# A nanobody against a bacterial PadR domain protein

The target is a bacterial protein containing a PadR transcription regulator N-terminal domain.

Target sequence: MRGFIQPRLLLLLAKKTSHGYELMEALRAIPGSENLSDPGMMYRTLRQLEEAEVLRSAWDTGGRGPARRVYELTKIGHEHLEVWVAEIRKTRTHLDKFLAEYESIAENRSVKRRKRG

Starting nanobody: QVQLVETGGGLVQPGGSLKLSCAASGSISDKYQWGWYRQAPGKQRELVATMIRDRPYISEDSVKGRFTISRDNAKNTVYLQMNSLKPEDTAVYYCNAMEFMGVIEIYWGQGTQVTVSS

Co-folded model of the target and the binder:
């Protein structure tokens, strides 16, 4: 689960430019994602991604309250998201293979029960 | 732990060419972002070129068409080919690498000086 904070941040920013508080709220809204709700981890990840120019930030100058950082995905950041999507697809394929093997066992159990009948 | 060593810098006349190398030690995967940056005296470090896996990006408009980033996986090396060099390209050039699958790790080289002067 901790390895998924990056692709989720990238995905959220690919949808729209966002403030840090919006990103934290979106992470908290993901079911079963309690370990994604650590603000320290999120802000550290954002800082590292900005250092590598995967994203950019600026102070929001149009707001009526205190200045807030706004984060934006760069062209490099969109490439990172594509890499993550490709890896996620590979993982899904592996899990599908596992489930297919399990289903063949369950099907064999169903056939044995019919023979008793 | 990855260590990066830049080579290939030096003094060159305007219009000349240089090829910088960044050799990585240790374990390198295909899931690194490579970057070339430069910093001229009194200026902030700026991104020049990036490679994500096998996809190059040239970030500076002033170097598009003149600079090319490439890699040699067998040698664990990333290159910056610099053609048609101008005095404004004078800077210390740095290589970095970021491992981004899993925990983010960012490594920087020590830099190599490029001087374009008559």
């Amino acid at each position: 689960m901790r390895g998924f904070i990056q692709p989720r941040l990238l995905l959220l920013l690919a949808k729209k430019t966002s403030h840090g508080y919006e990103l934290m709220e979106a992470l908290r809204a993901i079911p079963g994602s309690e370990n994604l709700s650590d603000p320290g981890m999120m802000y550290r990840t954002l800082r590292q991604l900005e250092e590598a120019e995967v994203l950019r930030s600026a102070w929001d100058t149009g707001g009526r309250g205190p200045a807030r950082r706004v984060y934006e995905l760069t062209k490099i950041g969109h490439e990172h998201l594509e890499v993550w999507v490709a890896e996620i697809r590979k993982t899904r394929t592996h899990l599908d293979k596992f489930l297919a093997e399990y289903e063949s066992i369950a099907e064999n159990r169903s056939v044995k029960r019919r023979k008793r009948g | 732990q990855v260590q990066l060593v830049e080579t290939g810098g030096g003094l060159v006349q305007p219009g000349g060419s240089l090829k910088l190398s960044c050799a990585a030690s240790g374990s390198i995967s295909d899931k690194y972002q490579w970057g070339w940056y430069r910093q001229a005296p009194g200026k902030q470090r700026e991104l020049v070129a990036t490679m994500i896996r096998d996809r190059p990006y040239i970030s500076e408009d002033s170097v598009k068409g003149r600079f090319t980033i490439s890699r040699d996986n067998a040698k664990n090396t990333v290159y910056l080919q610099m053609n048609s060099l101008k005095p404004e390209d004078t800077a210390v050039y740095y290589c970095n690498a970021m491992e981004f699958m899993g925990v983010i790790e960012i490594y920087w080289g020590q830099g190599t000086q490029v001087t374009v002067s008559s």

The site is mostly helical, taking in the target's Q6, Q48, L49, A52 and a stretch from K75 to E87, with E53 and V54 in a loop. Numbering is sequential along each chain, not by an antibody scheme.

All structures and binding changes here are computed, not measured in the lab. Each variant is built on, and compared with, the best design so far, called the template. Substitutions are always in the binder.

## Q33R + Y57I + F100I + V103L

Q: Q33 hydrogen-bonds to target H80 and the A52 backbone, Y57 lies against target K75, F100 covers target H80 and V83, and V103 has no steady partner. How do these substitutions affect recognition?

A: Predicted recognition improves, and this becomes the template. R33 keeps those hydrogen bonds, I57 adds target I76, and I100 still covers H80 and V83. L103 reaches target Q6, Q48 and L49, largely taking over from binder I104. Better nonpolar packing may explain the gain, though no substitution is isolated.

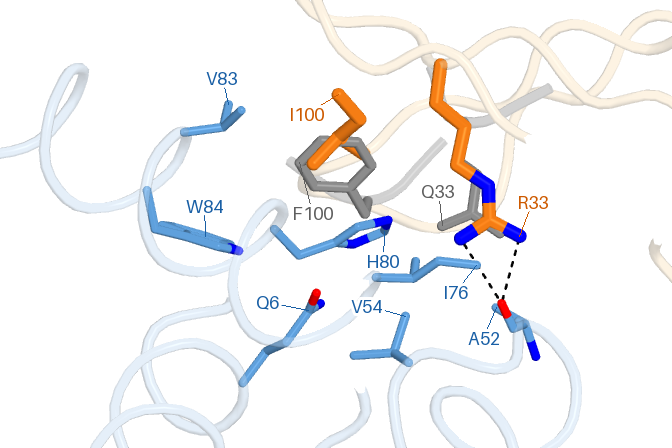
Q33R and F100I near target A52, H80 and V83, with old side chains gray, new ones orange and target residues blue. In every panel, a dashed line is a polar contact in that particular model; the text follows the consensus of the predictions, so the two can differ.

## R55K

Q: R55, in CDR2, forms a salt bridge with target E79. Would lysine hold the target more firmly?

A: No, about as firmly in the model, so the template stays. K55 touches E79 without the bridge, suggesting that the bridge contributes little.

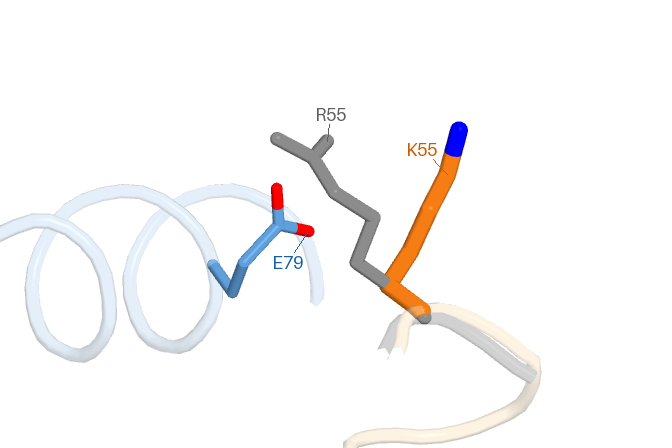
R55K beside target E79.

## R55K + M98I + M101L

Q: R55 pairs with target E79. In CDR3, M98 touches target A52, while M101 covers target V83, W84 and E87 and bonds through its backbone to Q6. Is this variant stronger or weaker?

A: Weaker, by prediction. The side chains keep their partners, but binder K31 loses its salt bridge to target E87 and the loop's backbone bonds rearrange. Since R55K alone is neutral, the branched replacements for methionine are the likelier cause.

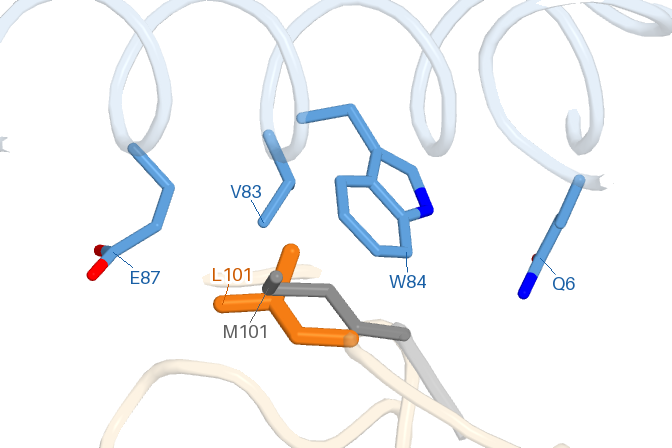
M101L with target Q6, V83, W84 and E87.

## M101F

Q: Does an aromatic ring in place of M101, against target V83, W84 and E87, improve, impair or maintain binding?

A: It is predicted to impair binding. F101 covers the same residues, but the backbone bonds from 101 to target Q6 and from binder I100 to target H80 disappear. This version of the loop may accommodate a rigid ring poorly.

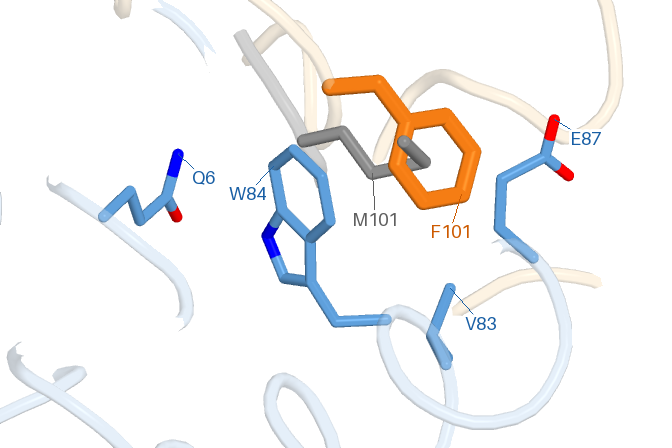
M101F with target Q6, V83, W84 and E87.

## K31N + M101L + I104G

Q: K31 bridges to target E87, M101 rests on that same helix, and I104 has no steady contact. What happens to recognition?

A: Modelled recognition suffers. N31 only grazes V83 and E87, L101 packs but loses the bond to target Q6, and G104 remains unengaged. Lost polar contacts or a floppier loop could be responsible.

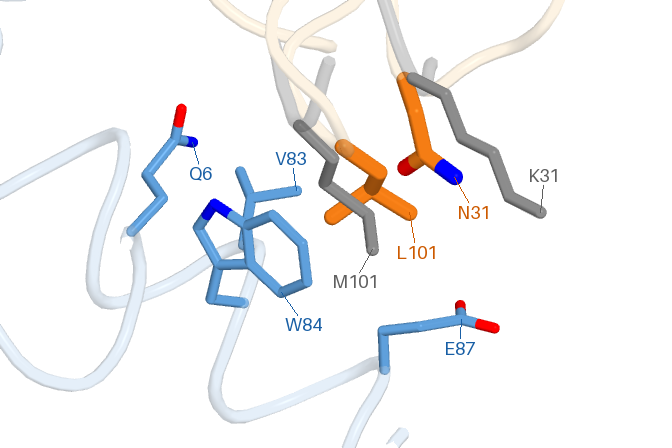
M101L and K31N near target Q6, V83, W84 and E87.

## R33M

Q: R33, in CDR1, hydrogen-bonds to target H80 and the A52 backbone. Would methionine grip more firmly?

A: No, the predicted grip is far weaker, and no reliable binding pose emerges. Methionine is long but cannot donate side-chain hydrogen bonds, as both glutamine and arginine can. Those bonds probably anchor the interface.

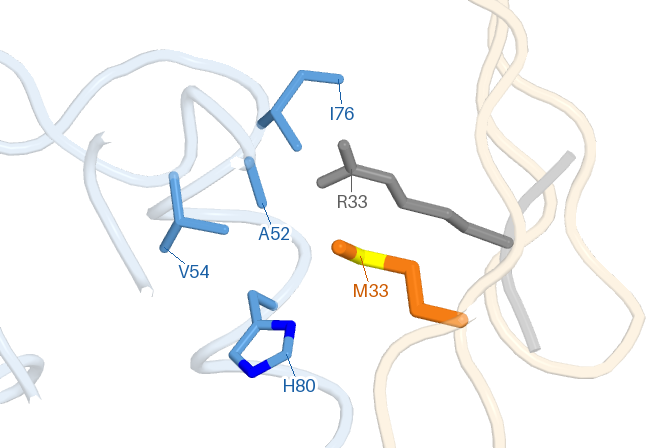
R33M among target A52, V54, I76 and H80.

## R55Y + M98Y + I100W

Q: These positions touch target E79, A52, and H80 with V83, respectively. Is a variant with aromatics at all three stronger or weaker?

A: Far weaker in the prediction, which cannot place the binder confidently. Crowding by the large rings is plausible, but we cannot single one out.

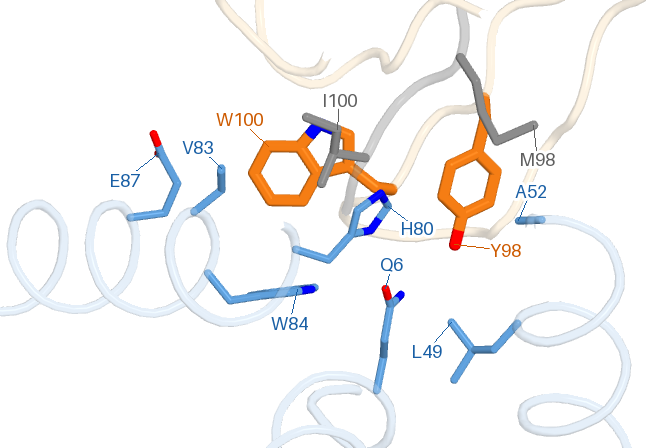
I100W and M98Y near target A52, H80, V83 and W84.

## R55K + M101F + G102N

Q: R55 pairs with target E79, M101 covers target V83, W84 and E87, and G102 has no steady partner. Does this combination improve, impair or maintain binding?

A: It is expected to improve binding, and all three substitutions enter the template. K55 touches E79, and F101 now combines its packing with the backbone bond to target Q6. Alone, R55K is neutral and M101F harmful, so G102N probably matters, perhaps only in combination. N102 makes no steady contact, but may shape the loop to suit the ring.

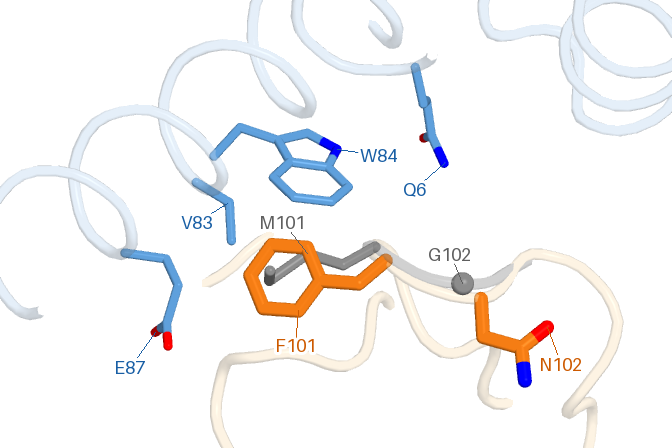
M101F and G102N near target Q6, V83, W84 and E87.

## K31N + R53S + M98I + F101L

Q: K31 bridges to target E87, R53 and F101 both touch target V83, and M98 meets target A52. How does recognition respond?

A: Computed recognition declines. N31 touches V83 and hydrogen-bonds to E87, but S53 and I98 barely reach their partners, and L101 loses target V83 and Q6. Thinner packing seems to outweigh new polar contacts with target E53.

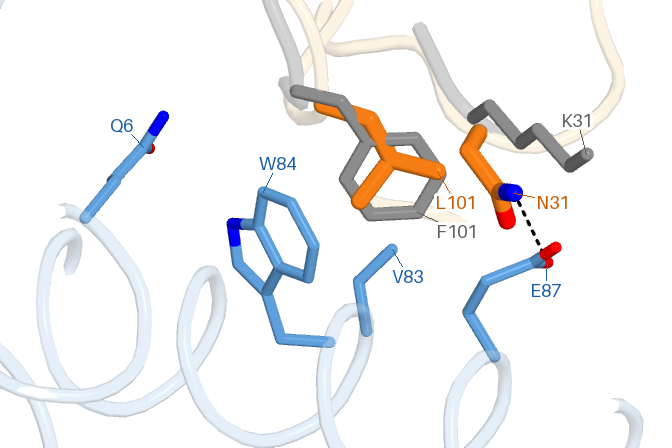
F101L and K31N near target V83, W84 and E87.

## E99N

Q: E99, in CDR3, has no steady target contact. Would asparagine give a firmer hold?

A: Yes, the modelled hold is firmer, and N99 joins the template. Contacts do not explain it: N99 has no steady partner either, and binder K31 loses its bridge to target E87. Removing a negative charge may help against this glutamate-rich site.

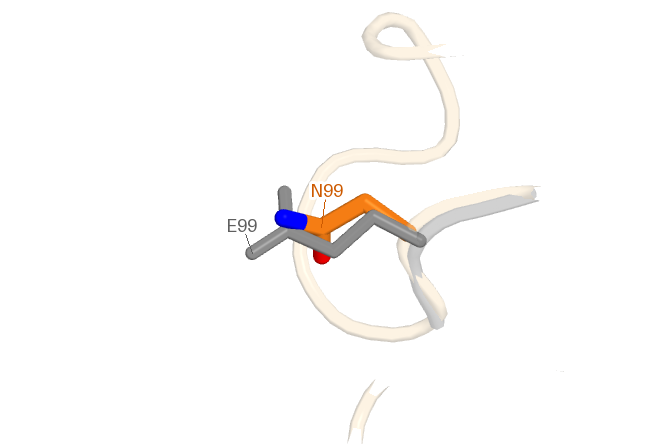
E99N, with no target residue close enough to draw.

## R33Y + R53N + I100L + F101V

Q: R33 bonds to target A52 and H80, while R53, I100 and F101 surround target V83. Is this variant stronger or weaker?

A: Far weaker by prediction, with no dependable pose. Losing R33 could suffice, judging from R33M, though the other substitutions may contribute.

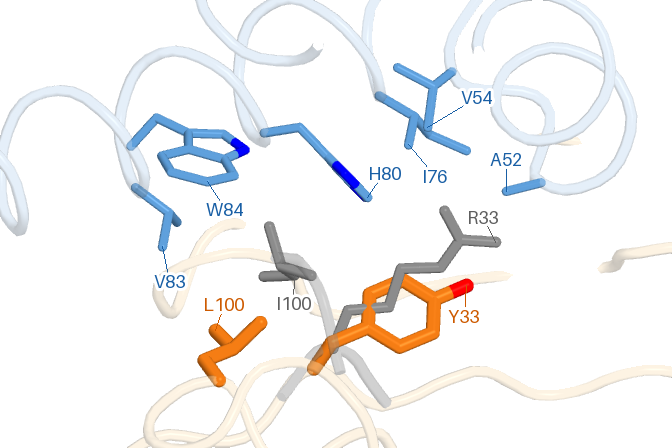
R33Y and I100L, laid onto the template's pose, near target A52, H80 and V83.

## R33F + M98W + I100Q + F101R

Q: R33 and M98 meet target A52, I100 covers target H80 and V83, and F101 reaches target W84. Is binding improved, impaired or maintained?

A: Predicted binding is severely impaired, and the binder finds no convincing position. The variant removes hydrogen-bond donors at 33, adds bulk at 98 and puts polar groups against V83 and W84. Any of these could hurt.

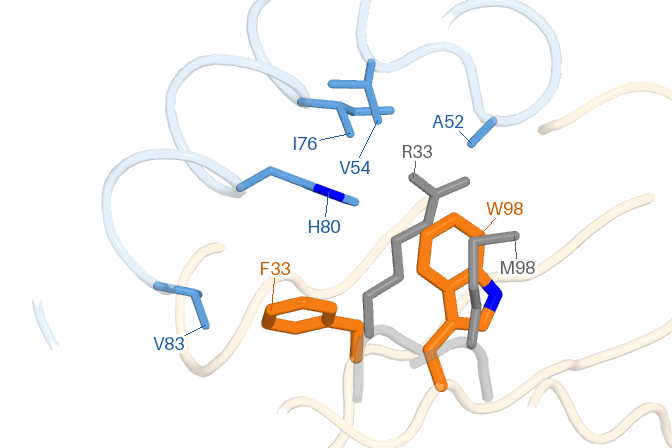
R33F and M98W, laid onto the template's pose, near target A52, I76 and H80.

## F101W

Q: F101 spans target V83, W84 and E87. What does a larger ring do for recognition?

A: Recognition suffers in the model. W101 keeps W84, E87 and the backbone bond to target Q6, but loses V83. The indole probably fits this patch less well.

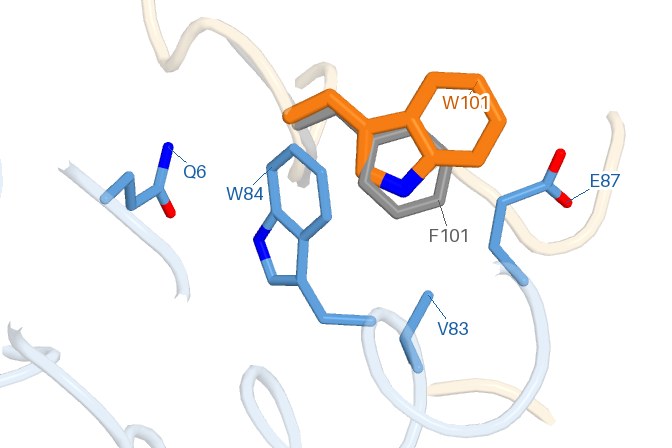
F101W with target Q6, V83, W84 and E87.

## L103G

Q: L103 nestles against target Q6, Q48 and L49. Would glycine hold on more firmly?

A: No, less firmly, the model predicts. G103 has no steady contact, suggesting that leucine's packing contributes, though added loop flexibility may also cost something.

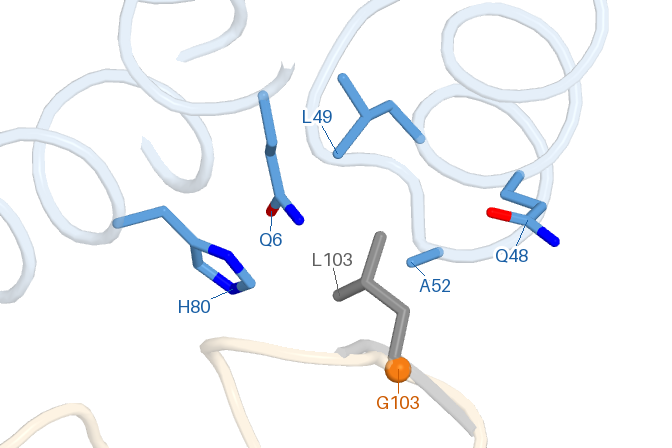
L103G near target Q6, Q48 and L49.

## L103R

Q: With arginine replacing that same leucine beside target Q6, Q48 and L49, is the variant stronger or weaker?

A: Far weaker, as computed. R103 only brushes target Q48 and A52, and binder T50 loses target I76. The penalty exceeds glycine's, so a long, charged side chain seems to suit this spot less than an empty space does.

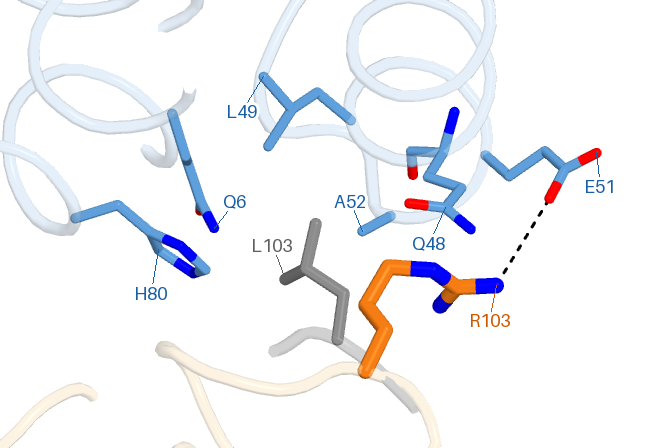
L103R near target Q48, L49 and A52.

## D30G + R33K + R53D

Q: D30 grazes target V83, R33 bonds to target A52 and H80, and R53 lies on target E82 and V83. Is binding improved, impaired or maintained?

A: It is predicted to be greatly impaired. G30 loses touch, K33 keeps the A52 bond but loses H80, and D53 hardly reaches V83. Lysine may be unable to span both partners, and aspartate brings negative charge toward an acidic helix; their shares are unknown.

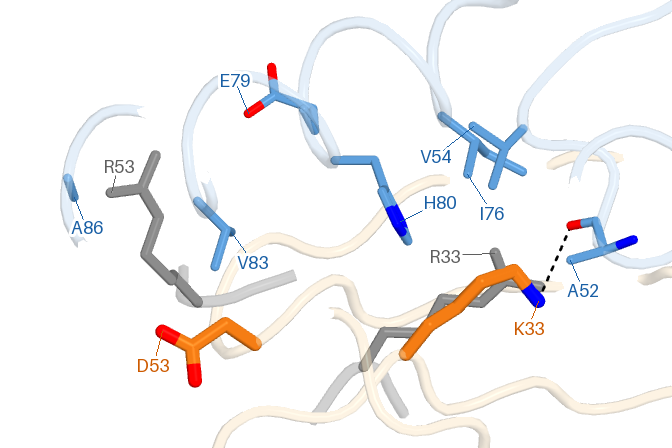
R33K and R53D near target A52, E79, H80 and V83.

## I52R + I100F + L103G + I104V

Q: Binder I52 covers target I76 and E79, I100 covers target H80 and V83, L103 sits by target L49, and I104 skims target Q48. What becomes of recognition?

A: Predicted recognition collapses, leaving no trustworthy pose. L103G already hurts alone, and a charge against I76 may compound it. F100 is compatible with a pose in the starting design, so it is a less obvious suspect.

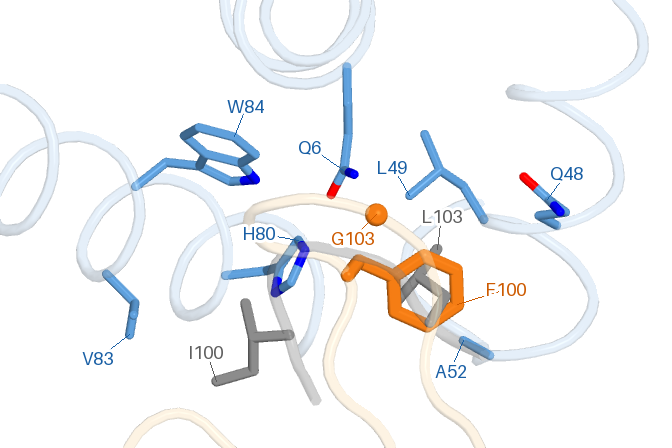
I100F and L103G near target L49, H80 and V83.

## W34V + M98I + F101L + I106N

Q: M98 touches target A52, F101 covers target V83, W84 and E87, and W34 and I106 lack steady contacts. Would this variant hold more firmly?

A: No, a looser hold is expected. I98 barely meets A52, L101 loses V83, and V34 and N106 stay unengaged. Reduced packing is a plausible cause, and replacing W34 may also disturb the nanobody's core.

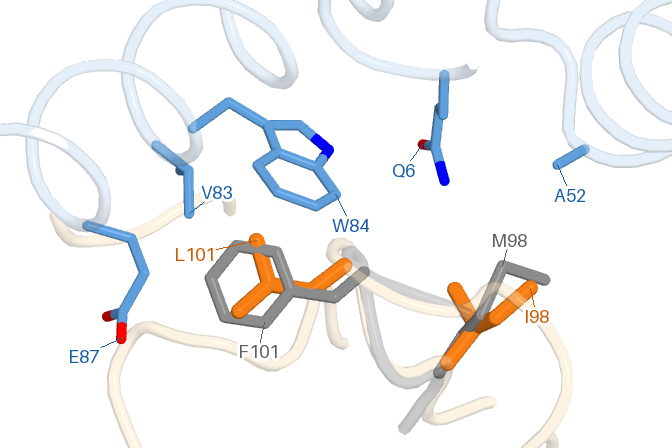
F101L and M98I near target A52, V83 and W84.

## What the target wants

The best design is the E99N variant, carrying Q33R + R55K + Y57I + E99N + F100I + M101F + G102N + V103L. It is predicted to bind far better than the start, with a confidently modelled interface.

Final sequence: QVQLVETGGGLVQPGGSLKLSCAASGSISDKYRWGWYRQAPGKQRELVATMIRDKPIISEDSVKGRFTISRDNAKNTVYLQMNSLKPEDTAVYYCNAMNIFNLIEIYWGQGTQVTVSS

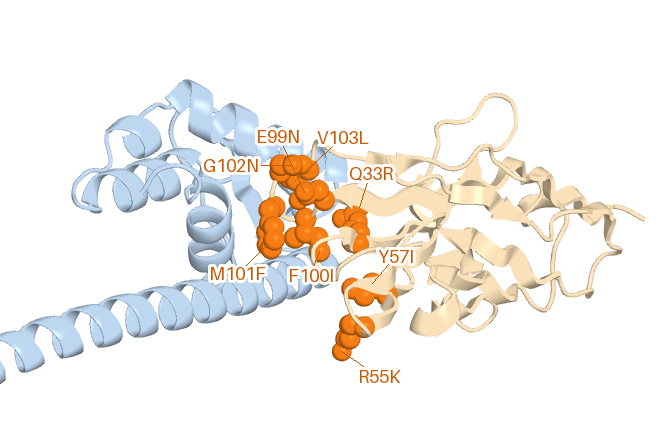
The final complex, target pale blue and binder pale orange, with side chains that differ from the start as orange spheres.

The predictions favor a hydrogen-bond donor at binder position 33, best represented by arginine, that reaches both target H80 and the A52 backbone. Around it they favor nonpolar CDR3 packing: L103 by target Q6, Q48 and L49, and F101 across target V83, W84 and E87, provided N102 accompanies it. They also prefer asparagine to glutamate at 99.

The evidence is less direct for binder M98 on target A52, I100 on H80 and V83, I52 and I57 on I76, and R53 on E82 and V83. Arginine and lysine look equivalent at 55, and the salt bridges from 31 and 55 appear dispensable.

The predictions argue against methionine at 33, tryptophan at 101, glycine or especially arginine at 103, and several bulky aromatics introduced together.